# Editing a minibinder against proteasome assembly chaperone 3

The target is proteasome assembly chaperone 3 from Agaricomycetes, possibly a single domain of it.

Target sequence: MSLKSSSITRNIQDIETELVLQVFADRILLFITQIGKVGSLIQASIPPTAPLIPSSNLLSGSDSDMQPHPEQSLPSPPPSIQLTPLVGSAPSEQLQTLHSLYASQAATLVWLYTEARGGQRKPVVVGIALRKGHAETWDEDKQRKTFHGVMEMLQELLSK

Starting binder sequence: MKSKIEKYIEEFNKKYDDEPTFADFLRFMFYHEENDGDGDFFDFDEDDRKSLFKLVLLLLKEQR

All structures and effects here are computed predictions, not experimental measurements.

1. Applied to the starting binder, E6L/F25L is predicted to be neutral for binding. In the binder's first helix, Leu6 still rests against target Ser7, giving up glutamate's hydrogen bond to it but also removing a negative charge near target Glu18. In the second helix, Phe25 reaches target Phe24, Leu29 and Phe31, whereas the smaller leucine keeps only Phe24. Binder Ile5 picks up target Val38. Gains and losses may cancel, and the parent sequence stays as it is.

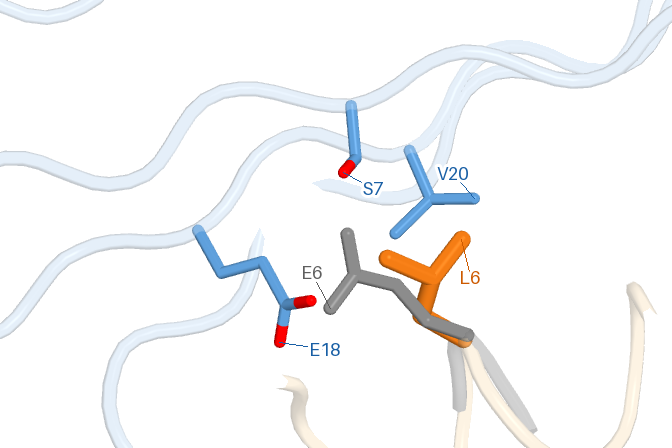
E6L beside target Ser7, Glu18 and Val20, with the old side chain in gray, the new one in orange and target residues in blue. In every panel, a dashed line is a polar contact in that particular model; the text counts only contacts that most of the models share.

2. N13F/D18G is likely to improve binding relative to the parent sequence. Asn13, in the binder's first helix, lies against target Lys4 and hydrogen bonds to Gln22. Phenylalanine trades these for packing against target Leu3 and Gln22, and binder Pro20 joins it on Leu3. In the following loop, Asp18 only grazes target Lys4, and glycine makes no lasting contact. Covering a hydrophobic leucine is a plausible source of the gain, though glycine may also ease the loop's turn. Both edits enter the parent sequence.

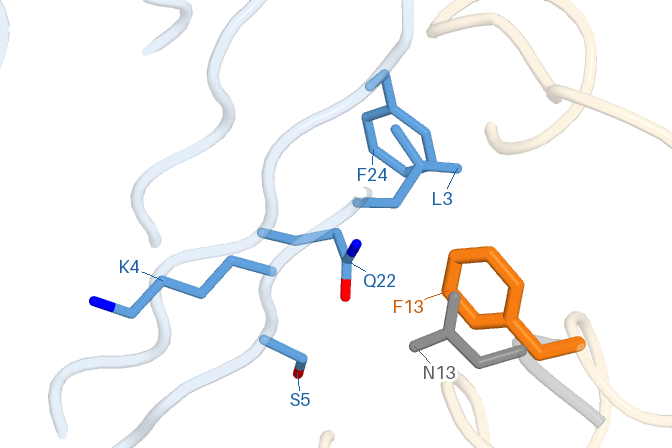
N13F among target Leu3, Lys4, Gln22 and Phe24.

3. Versus the parent sequence, F41P/D48T is predicted to bind worse. Phe41, in the binder's long loop, makes a backbone hydrogen bond with target Val38 while its ring packs against Val38 and Phe31. Proline keeps the bond but loses the packing, and binder Phe42 only partly fills in, on target Phe31. Position 48, in the third helix, skims target Val87 and Gly88 with either side chain, so the missing ring is the likelier cause. Neither edit is kept.

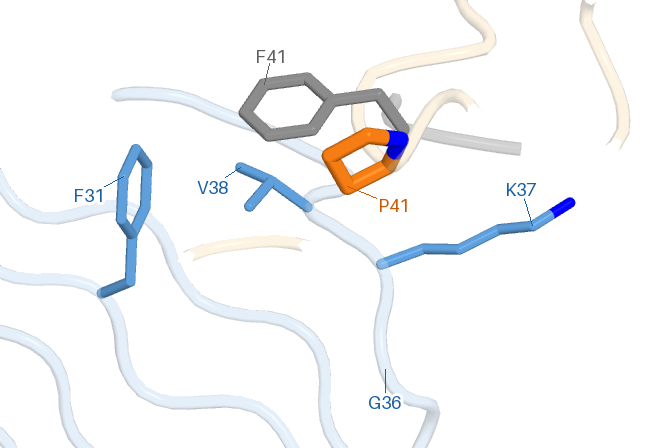
F41P near target Phe31, Lys37 and Val38.

4. Following F12R/F41T, the complex shows greatly impaired binding in the prediction. Phe12, in the binder's first helix, packs against target Phe24, while arginine finds no steady partner. Binder Thr41 preserves the backbone bond to target Val38 but no longer covers Val38 or Phe31 with its side chain. Two hydrophobic patches lose their aromatic partners at once, which probably explains the size of the drop. The parent sequence stands.

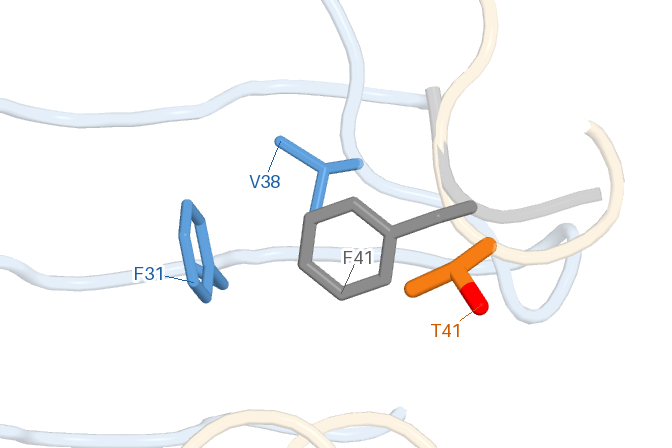
F41T beside target Phe31 and Val38.

5. Applied to this binder, S3Y/F25W is predicted to be detrimental to binding. Ser3, near the binder's N-terminus, hydrogen bonds to target Glu18, and tyrosine loses that bond without settling anywhere else. Nearby, binder Glu6 stops packing against target Ser7. Binder Trp25 touches the same target residues as phenylalanine, namely Phe24, Leu29 and Phe31, so its bulk buys no new partner. The lost bond or a poorer fit of the larger ring could be responsible, and both edits are dropped.

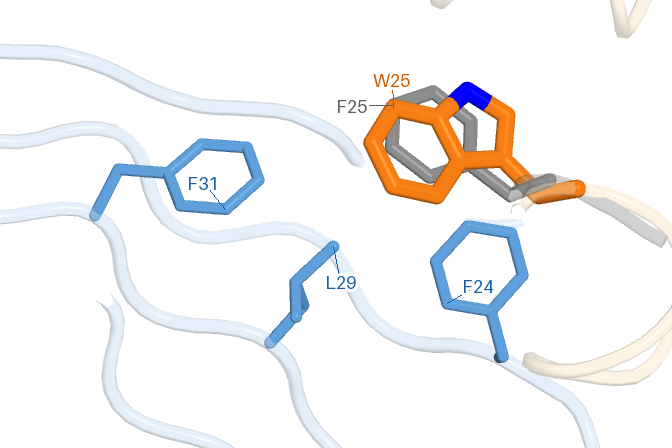
F25W against target Phe24, Leu29 and Phe31.

6. F25Y/D48A is likely to weaken binding relative to the parent sequence. Binder Tyr25 retains the contacts with target Phe24, Leu29 and Phe31, and Ala48 brushes target Val87 and Gly88 much as aspartate does. The contacts do not explain the decline. One possibility is that tyrosine's hydroxyl is costly to place among nonpolar side chains with no hydrogen bond in return. The variant is set aside.

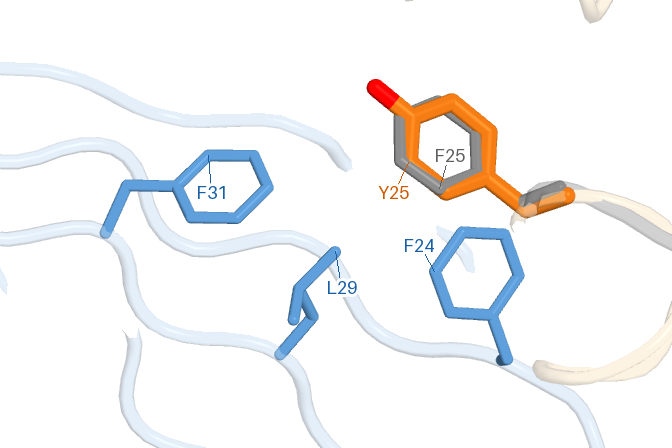
F25Y with target Phe24, Leu29 and Phe31.

7. Versus the parent sequence, E6D/D48H is expected to bind less well. The shorter binder Asp6 keeps the hydrogen bond to target Ser7 and the unfavorable charge near Glu18, but loses the packing. Binder His48 hydrogen bonds to target Ser40 and packs against Val87 and Gly88, while binder Phe22 loses target Leu29. The added contacts do not deliver a net gain, perhaps because aspartate also suits a helix less well than glutamate. Neither edit carries forward.

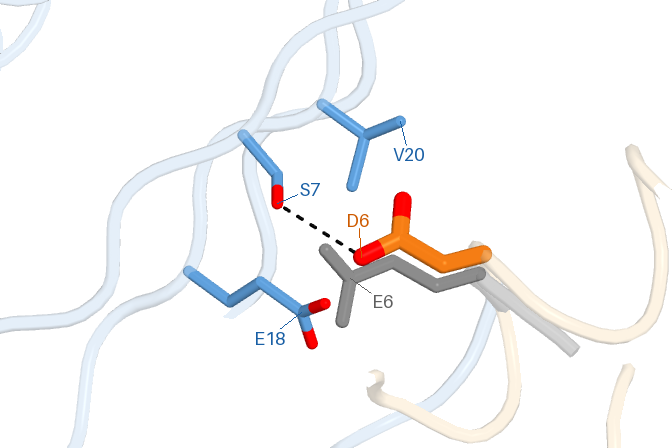
E6D near target Ser7, Glu18 and Val20.

8. Following I5T/F22Y, predicted binding is severely impaired. Ile5, in the binder's first helix, sits against the hydrophobic target residues Val20, Phe31 and Val38, and the smaller, polar threonine loses Val38. At the start of the second helix, Tyr22 keeps phenylalanine's backbone bond to target Asp26 and its packing against Arg27, Leu29 and Val125. So few contacts change that the large loss may instead reflect hydroxyl groups entering two mostly nonpolar sites. The parent sequence is unchanged.

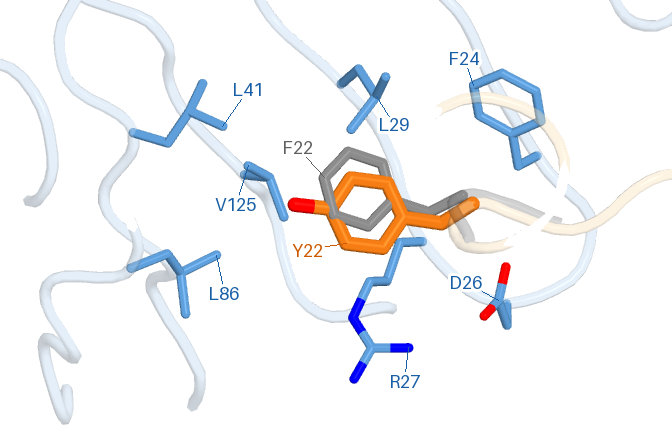
F22Y among target Asp26, Arg27, Leu29 and Val125.

9. Applied to this binder, D43N/L59F is predicted to reduce binding. In the binder's long loop, Asn43 reproduces aspartate's packing against target Ile35 and Lys37 and its backbone bond with Val38. In the third helix, Phe59 packs against target Arg27, which leucine hardly reaches. No contact is lost, but asparagine removes a negative charge beside target Lys37, and that may cost a useful attraction. Both edits are discarded.

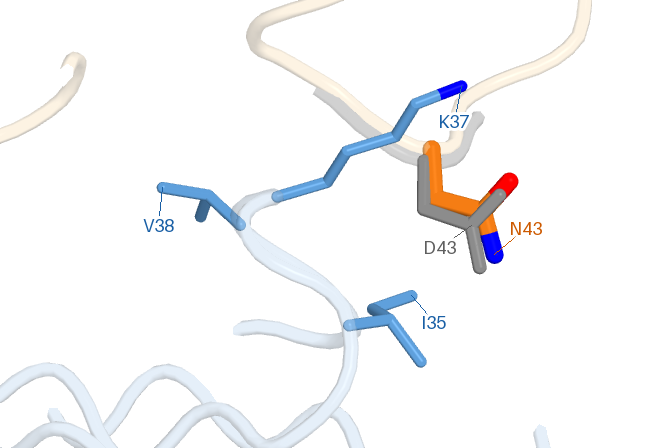
D43N beside target Ile35, Lys37 and Val38.

10. E6L/L52F is likely detrimental to binding relative to the parent sequence. Binder Leu6 again gives up the hydrogen bond to target Ser7, this time packing against both Ser7 and Val20. In the third helix, Phe52 meets target Val87 just as leucine does. Elsewhere, binder Pro20 loses target Leu3 and binder Phe25 loses target Phe31. The larger ring may nudge the binder off these contacts, although E6L, seen earlier only in a neutral pair, cannot be cleared. The parent sequence remains.

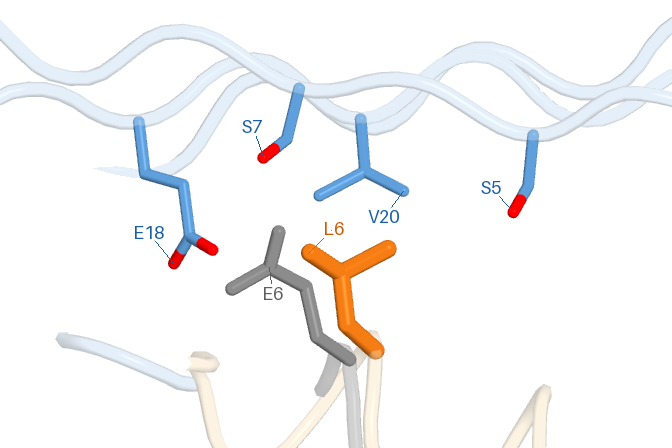
E6L among target Ser5, Ser7, Glu18 and Val20.

11. Versus the parent sequence, I9Q/D43I is computed to bind worse. In the binder's first helix, Gln9 forms a hydrogen bond to target Gln22, where isoleucine makes only glancing contact. Binder Ile43 still lies against target Lys37 but loses Ile35 and the backbone bond with Val38. It also removes the negative charge, as Asn43 did. The new polar contact seems insufficient to pay for a loosened loop, and neither edit is retained.

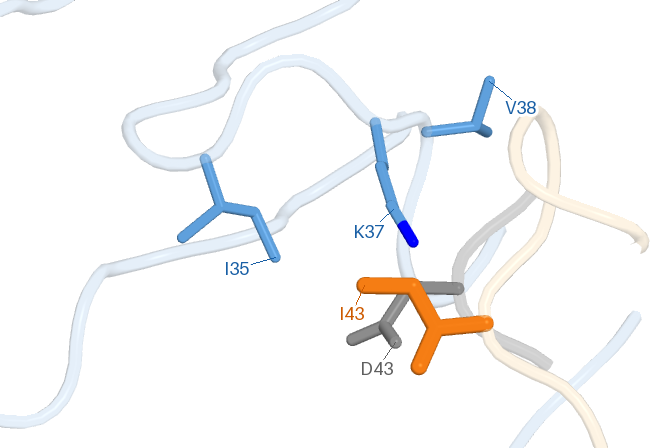
D43I next to target Ile35, Lys37 and Val38.

12. Following F41Y/F42Q, the modelled complex shows a large loss of binding. Binder Tyr41 has no steady target contact, losing both the packing and the backbone bond with target Val38. Binder Gln42 also leaves Val38 and merely grazes target Lys37. The damage spreads, with binder Ile5 coming off target Val38 and binder Pro20 losing its backbone bond with target Ala25. The two phenylalanines appear to help seat the whole binder, a job these more polar replacements do poorly. The variant is dropped.

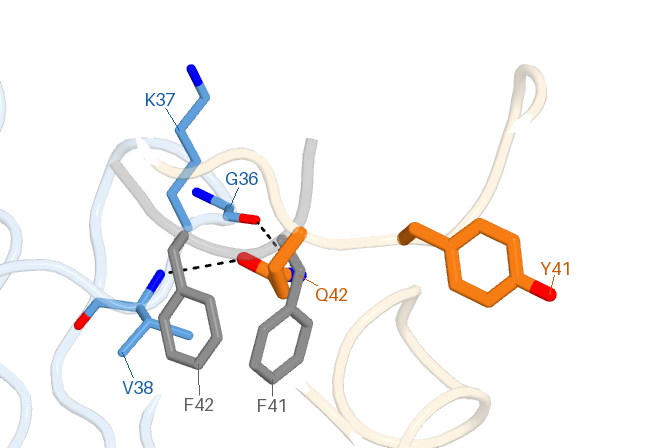
F41Y/F42Q near target Gly36, Lys37 and Val38, with the old binder laid onto the new pose.

13. Applied to this binder, I5R/F22D is predicted to be highly detrimental to binding. The variant cannot be placed reliably on the target, so its contacts are unknown. In the parent sequence, binder Ile5 covers target Val20, Phe31 and Val38, and binder Phe22 packs against target Arg27, Leu29 and Val125. Charged groups are expensive to pull out of water into such sites, and the prospect of pairing aspartate with target Arg27 apparently offers no rescue. Both edits are rejected.

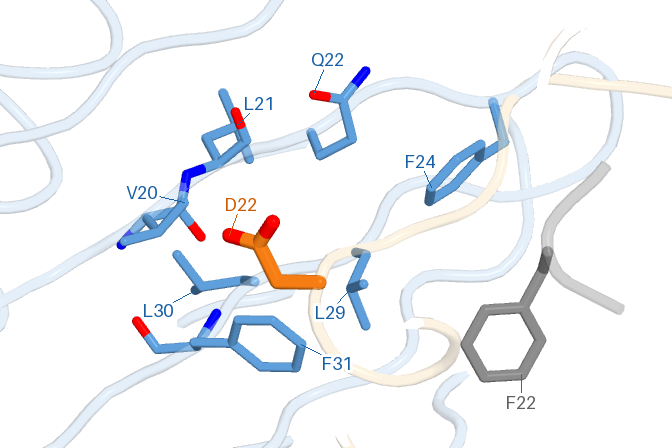
F22D near target Gln22, Phe24, Leu29 and Phe31, with the variant laid onto the earlier design's pose.

14. F30Y/S51E is likely beneficial for binding relative to the parent sequence. In the binder's third helix, Ser51 only brushes target Val87, while the longer glutamate reaches a hydrogen bond with the backbone of target Gly88. Position 30, in the second helix, has no steady target contact either way. Binder Phe22 gains target Leu86, although binder Phe25 loses target Phe31. The new bond is the most direct explanation, but an indirect effect of Tyr30 remains possible. Both edits join the parent sequence.

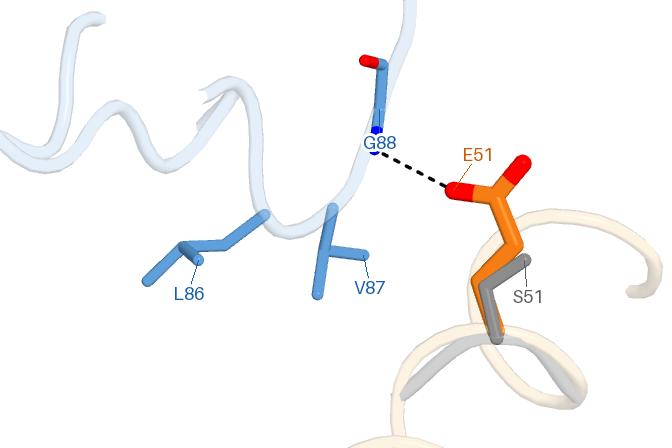
S51E beside target Leu86, Val87 and Gly88.

15. Versus the updated parent sequence, M29A/K50E is predicted to bind better. Neither binder position, 29 in the second helix or 50 in the third, makes steady contact with the target before or after. Binder Phe25 regains target Phe31, while binder Ile5 loses target Lys37. Any benefit is presumably indirect, perhaps through how the helices settle or through the binder's overall charge. Both edits are carried forward.

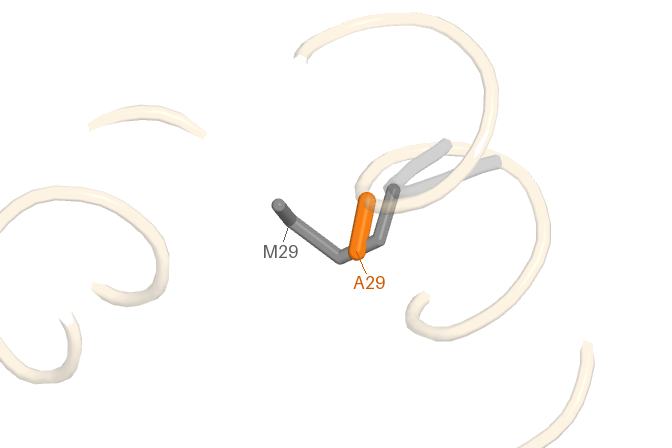
M29A, with no target residue close enough to be drawn.

16. Following E6Q/F41P, predicted binding falls sharply. Binder Gln6 keeps the hydrogen bond and packing with target Ser7 and removes the like charge near Glu18, which looks harmless. Binder Pro41 again holds the backbone bond to target Val38 without packing against it. This time binder Asp43 also loses target Ile35 and its own backbone bond with Val38, and binder Phe25 loses target Phe31. As in variant 3, proline is the main suspect. The parent sequence stands.

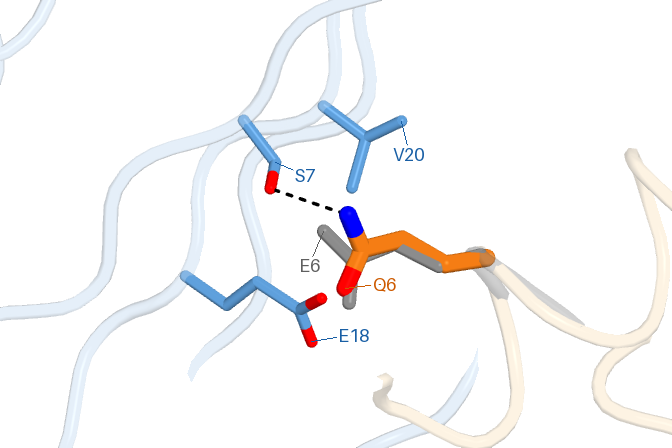
E6Q near target Ser7, Glu18 and Val20.

17. Applied to this binder, I9L/L58E is predicted to leave binding about the same. Binder Ile9 now packs against target Gln22, and leucine, of similar size and equally nonpolar, does likewise. Position 58, in the third helix, has no steady target contact as leucine or glutamate. A conservative swap and a change away from the interface fit the flat result, and neither is adopted.

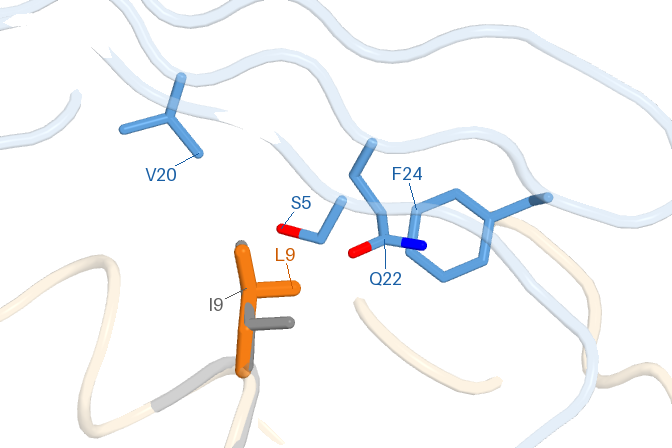
I9L among target Ser5, Val20, Gln22 and Phe24.

18. F22L/L26M is likely to impair binding relative to the parent sequence. Binder Leu22 keeps the backbone bond to target Asp26 and most of phenylalanine's packing, exchanging target Leu86 for Phe24. One helical turn along, Met26 packs against target Leu29 and Leu41, where leucine only skims Leu41. Binder Phe44 and Glu51 also gain packing, but binder Phe25 loses target Phe31. Flexible aliphatic chains may fill this site less snugly than a flat ring, despite touching more residues. The variant is not kept.

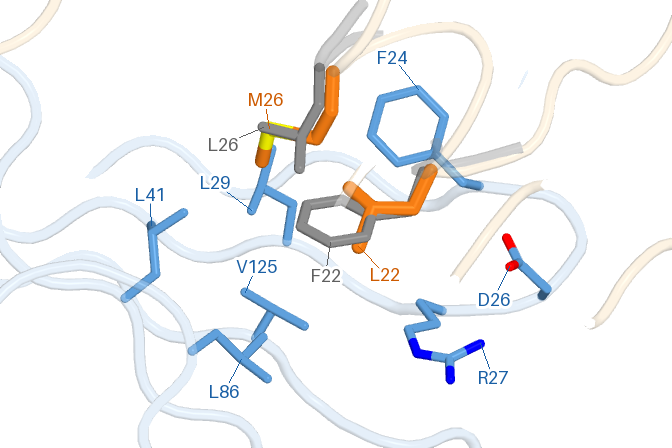
F22L/L26M among target Phe24, Arg27, Leu29, Leu41, Leu86 and Val125.

19. Versus the parent sequence, K4I/D48T is expected to bind better. Position 4, in the binder's first helix, only grazes target Gly36 with either side chain, and Thr48 stays at the fringe of target Val87 and Gly88. Binder Gly39 gains a backbone hydrogen bond to target Lys37, but the edited residues' own contacts do not explain the improvement. D48T appearing in a better variant adds to the suspicion against Pro41 in variant 3. Both edits are kept.

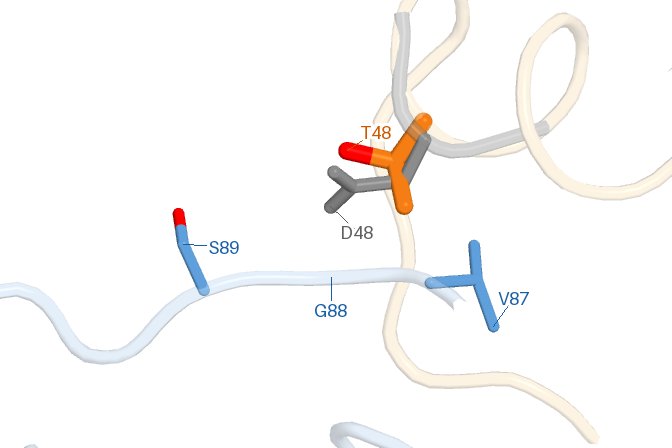
D48T near target Val87, Gly88 and Ser89.

Variant 19 is the best design overall, carrying K4I/N13F/D18G/M29A/F30Y/D48T/K50E/S51E. It is predicted to bind far better than the starting binder, with a confidently modelled interface.

Final binder sequence: MKSIIEKYIEEFFKKYDGEPTFADFLRFAYYHEENDGDGDFFDFDEDTREELFKLVLLLLKEQR

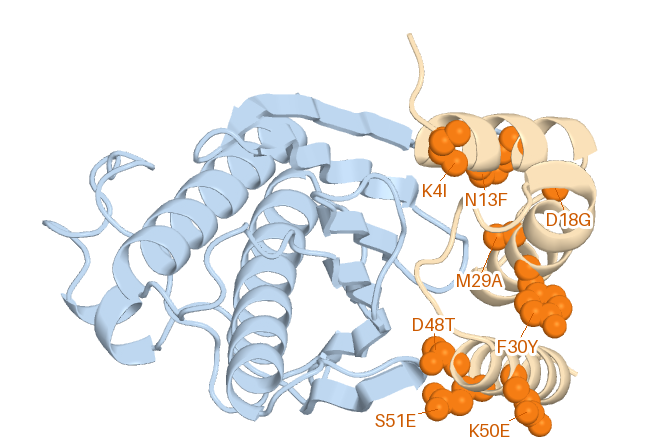
The final complex, with the target in pale blue, the binder in pale orange and the side chains that differ from the start as orange spheres.

Since every edit came paired, the lessons for single positions are inferences. The predictions favor a binder that covers the target's hydrophobic strands with nonpolar side chains. That means Ile5 on target Val20, Phe31 and Val38, Phe12 on target Phe24, and Phe13 on target Leu3. In the second helix it means Phe22 against target Arg27, Leu29, Leu86 and Val125, and Phe25 across target Phe24, Leu29 and Phe31, although leucine at 25 passes in one neutral pair. Binder Phe41 and Phe42 cover target Val38, while Phe44, Leu52 and Leu55 cover target Val87.

Around this core, the predictions favor keeping the backbone bonds from binder Pro20, Phe22, Phe41 and Asp43 to target Ala25, Asp26 and Val38. They also favor a small hydrogen bond donor at binder position 3 for target Glu18, and an acid at 43 beside target Lys37. Glutamate at 51 is part of an improved pair, though its bond to target Gly88 does not persist in the final model.

The predictions argue most strongly against polar or charged replacements at binder positions 5, 12, 22, 41 and 42, including the modest step to tyrosine at 22 or 41, and against proline at 41. Larger rings at 25, 52 and 59 appear only in variants predicted to bind worse. What they favor is leaving the hydrophobic core intact and refining the positions around it.